Target, a phosphoesterase from Caldisphaera: MNLMILGVISDTHDNLINLNKIINEMKKYNVDMLIHLGDFVSPFTLKKIGEELNNIKIYAVYGNNDGDKLYLKKIANEYKIVLEEQPLILKIDEHKLFIFHGYNSSEETVEIAKSIAKSKIYSAVFFGHTHKPYLDFINGILILNPGDASGILNRPTFALIKYPSFSPKIIYME

Starting binder, a nanobody (VHH): QVQLVESGGGLVQVGGSLRLSCVVSGSISSFDIMGWYRQAPGKRREMVADIDDDGSTKYAGSVKGRFTISRDNAKKTSYLQMNNVKPEDTGVYYCRLVAGLVYWGQGTQVTVSS

Predicted structure:
């Protein structure tokens, strides 16, 4: 089976120092693909991601704090980053990944993620917004929030996922 | 303290085979990647193969189909089977482990002769 390592980050909130540490950690694992779940917030943050990870596929959704959407889209196009309004359905081989940032409250966002996982249509459901790591399986379907990359509310975190097994790990940064 | 010790390097004829081993001592996490890198004289160290703890593998394009990485989790050992070797496979081969930190072995020389 062909190993891929997926990096999943969210809520970077322009903390470029913590972002750089996370990028360096992902490089240690030879990450093959990055998924950003939104709340960059500025185009400068997206530009840094595109520059540092120019050799891999990058998929992203907008978050609720991503106000400069037109400029973010311009930067995404420049670095061939797939950036879309939530939700994004990413297909890898026979697997579908449901990717969104979140809606309304943290509690509602988690309930939406669980409901989508219960549909059994998807191999994984990734969400952000809550700034809290979340890791669970429902009927063998991975539900994951990588947590807060910025570290504003909690320790900075991100996730690594081994593919095709969908084996996840939340990485807590110092 | 985690240490990596490579063995099995040496001289091999073009088209021949060689098997490298890397033994890991110390404690490692359950989310790890074992791998092999190589460095030819005057060139950058490059990835050859990675293997996760479930046995899924990734190969550099230059070795795909000729090299096979495997691991024995009970012995904490990875193996690189090198078949149909070419002159460009000459270099120092390094075992690599990523388990929170990045660990490297000392390297073992592989020389492919005609």
């Amino acid at each position: 089976m062909n190993l891929m390592i997926l990096g999943v980050i969210s809520d970077t909130h322009d903390n470029l120092i913590n972002l750089n540490k996370i990028i360096n950690e992902m490089k240690k694992y030879n990450v093959d693909m990055l998924i950003h779940l939104g709340d960059f917030v500025s185009p400068f943050t997206l530009k840094k991601i595109g520059e540092e990870l120019n050799n891999i596929k990058i998929y992203a959704v907008y978050g609720n704090n991503d106000g400069d959407k037109l400029y973010l889209k311009k930067i995404a196009n420049e670095y061939k980053i797939v950036l879309e309004e939530q939700p994004l359905i990413l297909k890898i081989d026979e697997h579908k990944l449901f990717i969104f940032h979140g809606y309304n409250s943290s509690e509602e966002t988690v309930e939406i993620a669980k409901s989508i996982a219960k549909s059994k249509i998807y191999s994984a459901v990734f969400f952000g917004h809550t700034h809290k790591p979340y890791l669970d399986f429902i009927n063998g379907i991975l539900i994951l929030n990588p947590g807060d990359a910025s570290g504003i509310l909690n320790r900075p975190t991100f996730a690594l996922i081994k593919y095709p097994s969908f084996s996840p790990k939340i990485i807590y940064m110092e | 303290q985690v240490q990596l010790v490579e063995s099995g390097g040496g001289l091999v004829q073009v088209g021949g085979s060689l098997r490298l081993s890397c033994v890991v001592s110390g404690s490692i996490s359950s989310f790890d990647i074992m791998g092999w890198y190589r460095q030819a004289p005057g060139k950058r160290r490059e990835m050859v193969a990675d293997i996760d703890d479930d046995g899924s593998t990734k190969y550099a394009g230059s070795v795909k189909g000729r090299f096979t990485i495997s691991r024995d989790n009970a012995k904490k050992t990875s193996y690189l089977q090198m078949n149909n070797v070419k002159p460009e496979d000459t270099g120092v081969y390094y075992c690599r482990l990523v388990a929170g930190l990045v660990y490297w072995g000392q390297g073992t020389q592989v020389t492919v002769s005609s």

The site combines the target's N-terminal residues M1 to I5, a helix carrying E25, K28 and Y29, the loop after it with N30 and D32, and a strand-and-loop stretch from L160 to K169. The nanobody, numbered sequentially rather than by an antibody scheme, meets it with all three CDRs and the framework residue Y37. Every structure and effect described here comes from computational prediction and assessment of the interface, not from measurement.

F31L, in the binder's CDR1, is predicted to destabilize the complex severely. The original phenylalanine lies against the target's Y29, L160, K162 and K169, where a ring can pack with both hydrophobic residues and the aliphatic stems of lysines. With leucine the binder cannot be placed reliably, so the new contacts are unknown, but a smaller, branched side chain may cover this surface poorly.

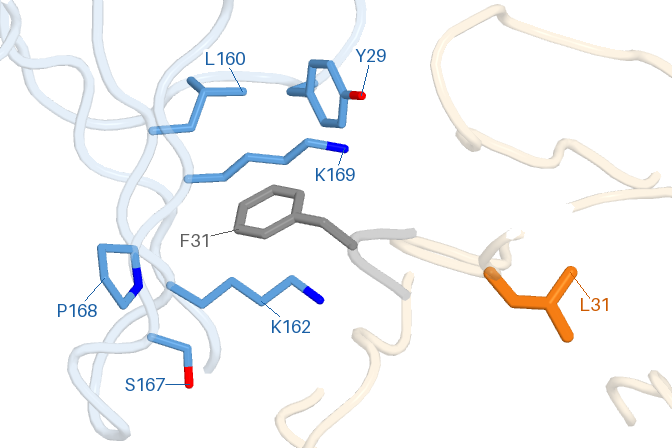
F31L overlaid on the incumbent's pose near target Y29, L160, K162 and K169, with the old side chain gray, the new one orange and target residues blue. The close-ups each come from a single predicted structure, whose polar contacts are dashed; the text goes by what most predictions agree on, which may be fewer bonds.

F31T is also predicted to diminish binding sharply, and again no trustworthy pose emerges. Threonine is shorter and more polar still. Since leucine keeps the hydrophobic character and also fares badly, the likely requirement is the size and flat face of the ring. F31 stays.

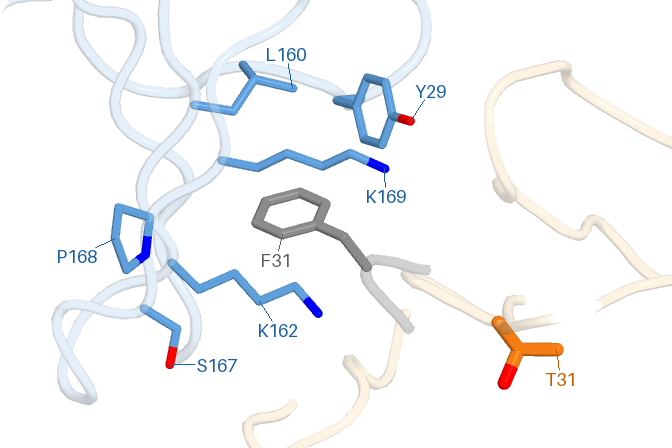
F31T overlaid on the incumbent's pose, with target Y29, L160, K162 and K169.

With G100A in CDR3, the complex is predicted to be far less stable. The glycine hydrogen-bonds through its backbone to the target's Y29. Alanine has the same backbone groups, yet the model no longer settles on a binding mode. Perhaps the loop needs a conformation that only glycine adopts comfortably, or there is no room for a methyl.

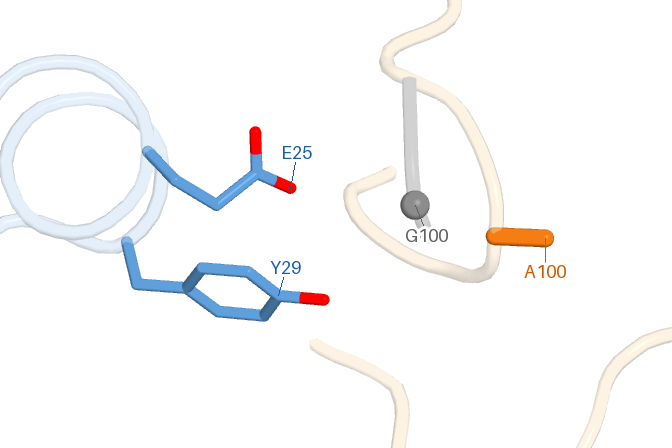
G100A beside target E25 and Y29.

S29F, in CDR1, brings a large predicted loss of binding. The serine makes no consistent contact with the target, so no lost interaction accounts for this, and the variant's pose is too uncertain to read. A bulky ring here might disturb the loop that presents the binder's F31.

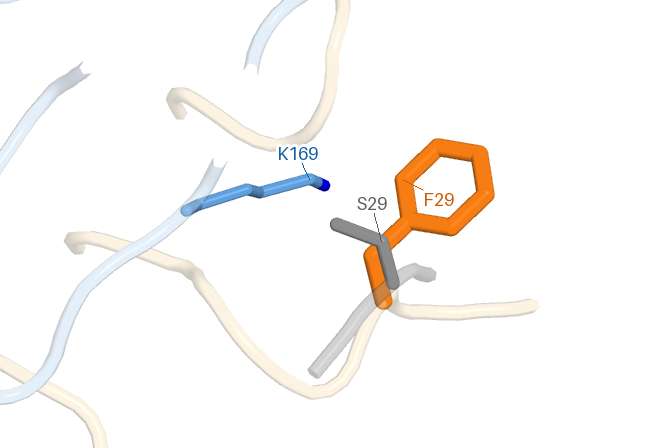
S29F with target K169.

D50Y, in CDR2, leaves predicted binding essentially unchanged. The aspartate hydrogen-bonds to the target's N30, and tyrosine both keeps a hydrogen bond and packs against that residue. Elsewhere, the binder's T57 loses its backbone bond to target M1, its K58 loses a bond to the backbone of target N30, and its V98 comes away from target K28. The local gain and these losses appear to cancel, and the incumbent keeps D50.

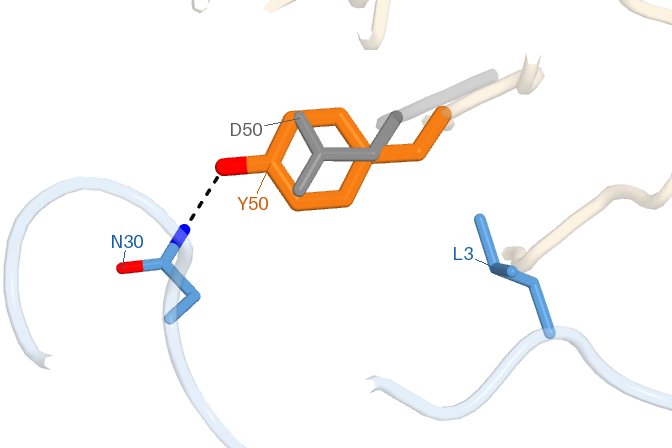
D50Y near target L3 and N30.

D53P is predicted to destabilize the complex greatly. This CDR2 aspartate forms a salt bridge with the target's K162, a lysine also engaged by the binder's F31, D32 and D52. Proline removes the charge and constrains the backbone. With no dependable pose for the variant, I cannot say which matters more.

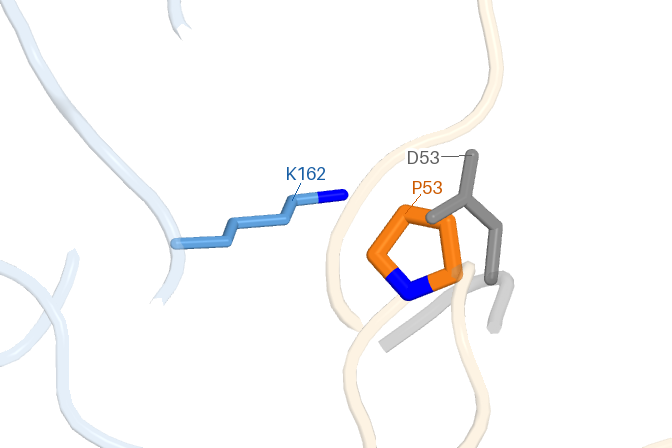
D53P overlaid on the incumbent's pose, with target K162.

S56I, further along CDR2, has no appreciable effect on predicted stability. Serine already rests on the target's L3, and isoleucine does the same without finding a new partner, while the backbone bond from binder T57 to target M1 disappears. Extra hydrophobicity alone seems to buy little, and the change is not kept.

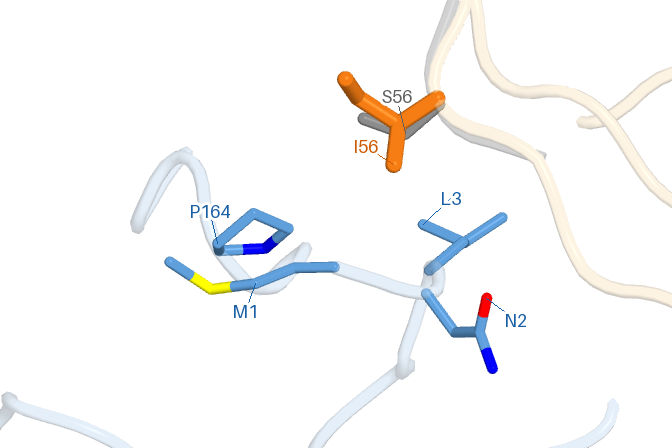
S56I among target M1, N2, L3 and P164.

D54G, also in CDR2, is predicted to boost binding. The aspartate only grazes the target's S165 and S167, and glycine makes no lasting contact at all, so the gain does not come from a new interaction. Glycine may ease the turn in the loop, or spare the cost of holding a poorly paired charge near the interface. This variant becomes the incumbent.

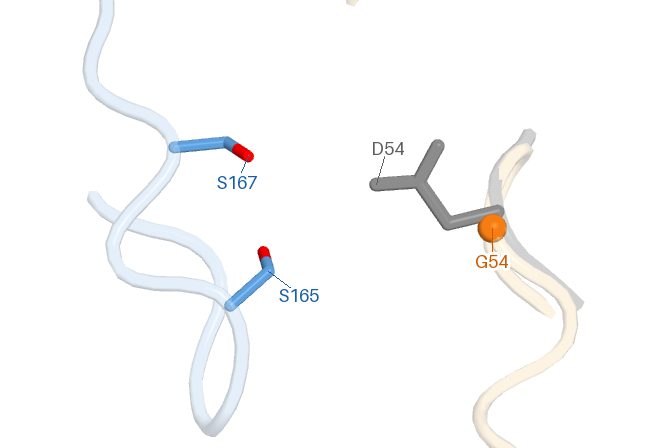
D54G near target S165 and S167.

On that background, T57L is predicted to diminish binding. The threonine pairs backbone to backbone with the target's M1 and L3, much like the edge of a sheet, whereas leucine retains only the link to L3. A larger, nonpolar side chain may sit awkwardly beside this pairing, and the change is dropped.

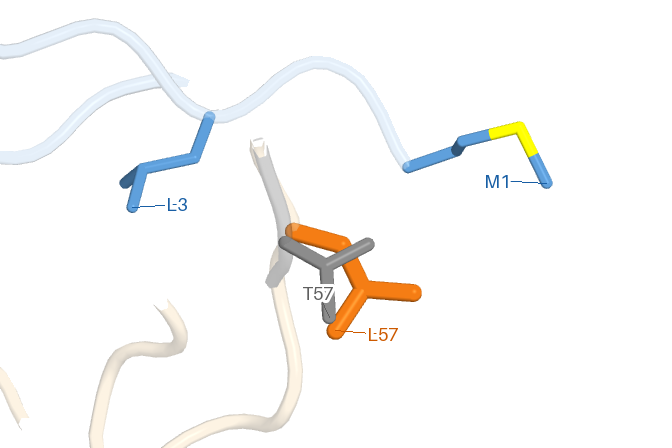
T57L alongside target M1 and L3.

V102A, in CDR3, is predicted to destabilize the complex. Both valine and alanine pack against the target's K28, and in the variant the binder's G100 even gains a backbone hydrogen bond to that lysine. Alanine presumably covers less of the lysine's hydrocarbon stem, a loss the new bond does not repay. Valine is retained.

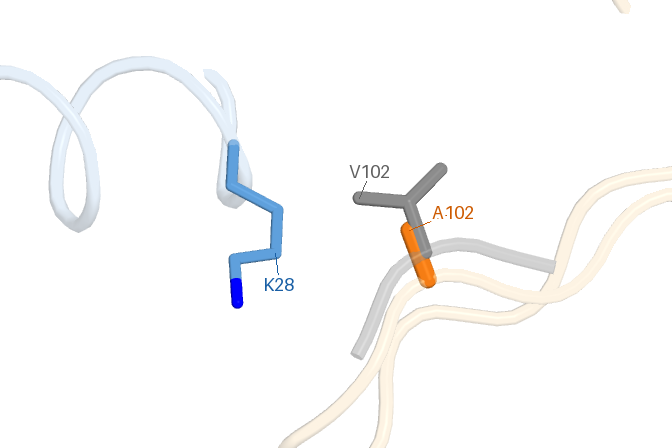
V102A against target K28.

For S30T in CDR1, predicted binding falls steeply. Serine and threonine alike only brush the target's K162, so the contacts offer no explanation. One possibility is that branching next to the backbone shifts the loop immediately before the binder's F31.

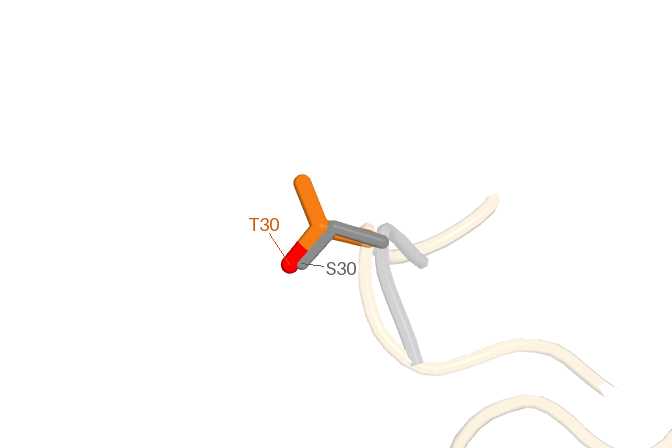
S30T, with no target residue close enough to be drawn.

I51M, in CDR2, is predicted to destabilize the complex substantially. Contact with the target's L3 is marginal before and after, which again leaves the result unexplained. This position usually points into a nanobody's own core, so isoleucine may be bracing the loop in a way that flexible methionine does not.

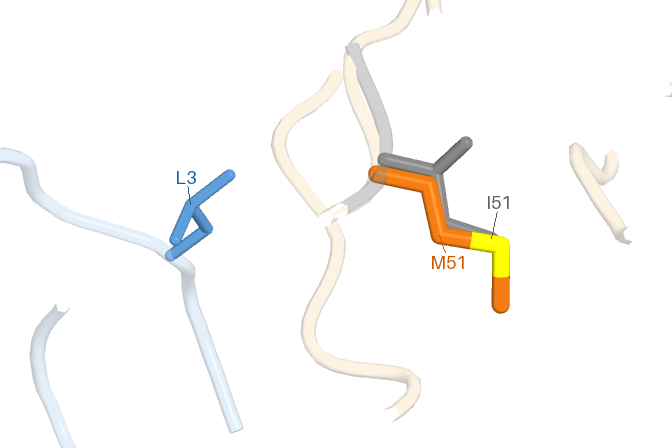
I51M near target L3.

T57S is predicted to stabilize the complex. The backbone hydrogen bonds to the target's M1 and L3 persist, and no new contact appears. Serine keeps the hydroxyl and sheds a methyl; taken with the leucine result, this suggests that the strand sits best with little side-chain bulk here. The incumbent now carries D54G and T57S.

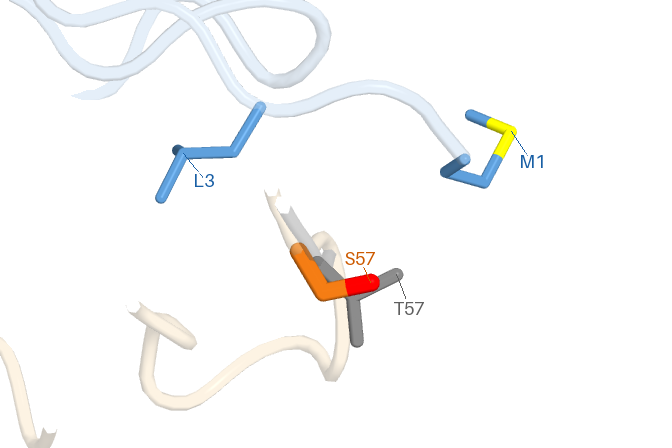
T57S alongside target M1 and L3.

Changing that serine to tyrosine, S57Y, is predicted to diminish binding drastically. The backbone pairing with target M1 and L3 survives, but neighbouring interactions suffer. The binder's D50 loses its hydrogen bond to target N30, and its K58 loses both the bond to that residue's backbone and its packing on the target's D32. The ring probably displaces this part of the interface, consistent with a preference for a small residue. Serine stays.

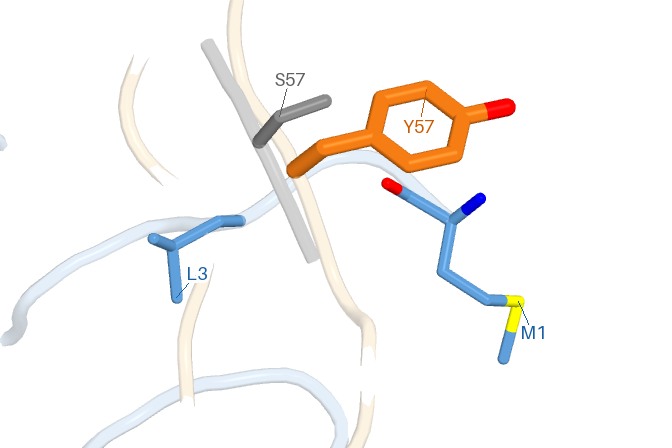
S57Y alongside target M1 and L3.

A99I, in CDR3, is predicted to leave the complex much less stable. Alanine makes only glancing contact with the target's Y29, and isoleucine adds nothing to it. The cause is not evident at the interface, though a branched residue could distort the turn between the binder's V98 and G100, both of which engage that tyrosine.

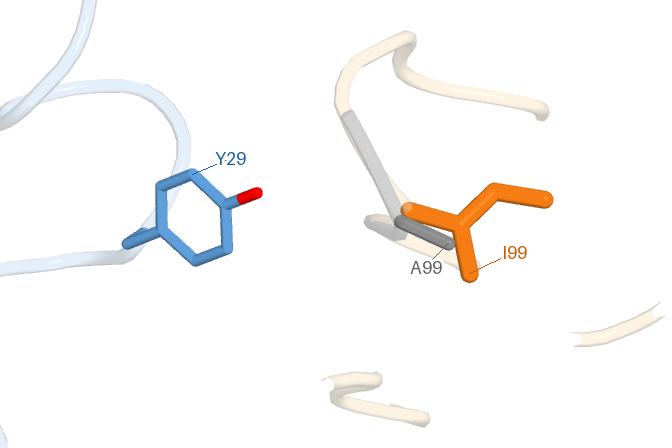
A99I near target Y29.

S56F is predicted to boost binding. Where serine packs only on the target's L3, phenylalanine also reaches P164, and aromatic rings stack well on proline. The backbone bond from binder S57 to target M1 is lost. Isoleucine at position 56 gives up the equivalent bond without reaching P164 and yields no gain, which points to the proline contact as the benefit, although that comparison is on an earlier background. The change is kept.

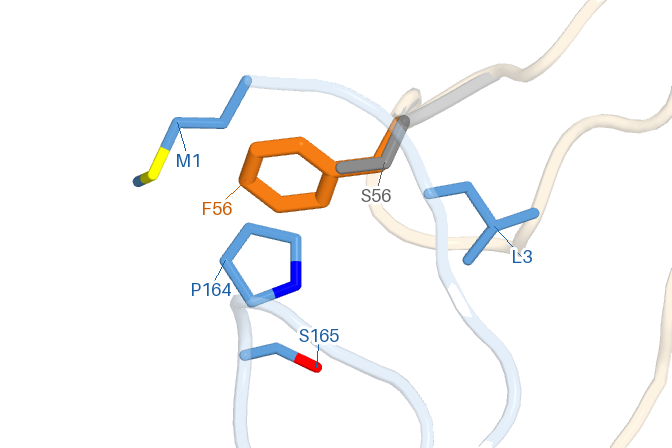
S56F among target M1, L3, P164 and S165.

The best design of the run combines D54G, F56 in place of S56, and T57S: QVQLVESGGGLVQVGGSLRLSCVVSGSISSFDIMGWYRQAPGKRREMVADIDDGGFSKYAGSVKGRFTISRDNAKKTSYLQMNNVKPEDTGVYYCRLVAGLVYWGQGTQVTVSS

It is predicted to bind far better than the starting nanobody, and its interface is modelled with confidence. That model also shows the binder's I33 packing on target I5, its F31 reaching target P168, and its K58 lying on target L3, contacts that cannot be assigned to any single change.

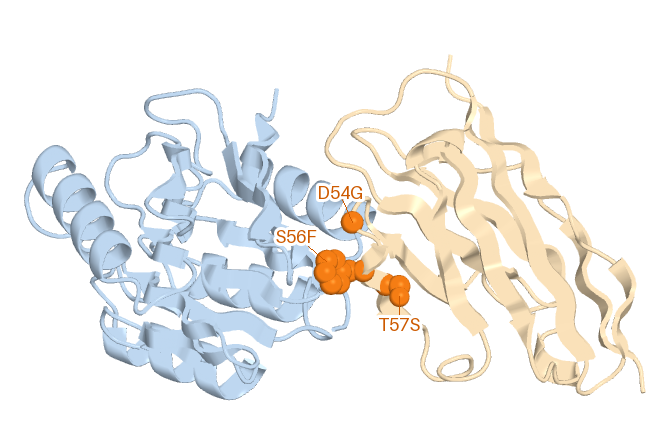
The whole final complex, with the target pale blue, the binder pale orange and the side chains that differ from the start as orange spheres.

For this target, the predictions favor aromatic rings at two binder positions: F31 on the surface formed by target Y29, L160, K162, P168 and K169, and F56 across target L3 and P164. Around the target's K162 they support keeping the binder's D53 salt bridge, along with the backbone bond from its D32 and the packing of its D52. The target's N30 takes hydrogen bonds from binder Y37, D50 and K58, with tyrosine tolerated at position 50, and K58 also pairs with the target's D32. On the helix, the binder's V98 and V102 supply hydrophobic cover for target K28, its R96 bonds to that lysine's backbone, and its G100 bonds to target Y29.

Elsewhere on the binder, the predictions favor small residues: glycine at 54 and 100, and serine at 57, whose backbone pairs with target L3. They argue against shrinking F31 or V102, placing proline at 53, or adding bulk at 57 or 100. They also favor leaving the binder's S29, S30, I51 and A99 alone, since the changes tried there carry large predicted penalties even though those residues have little or no contact with the target.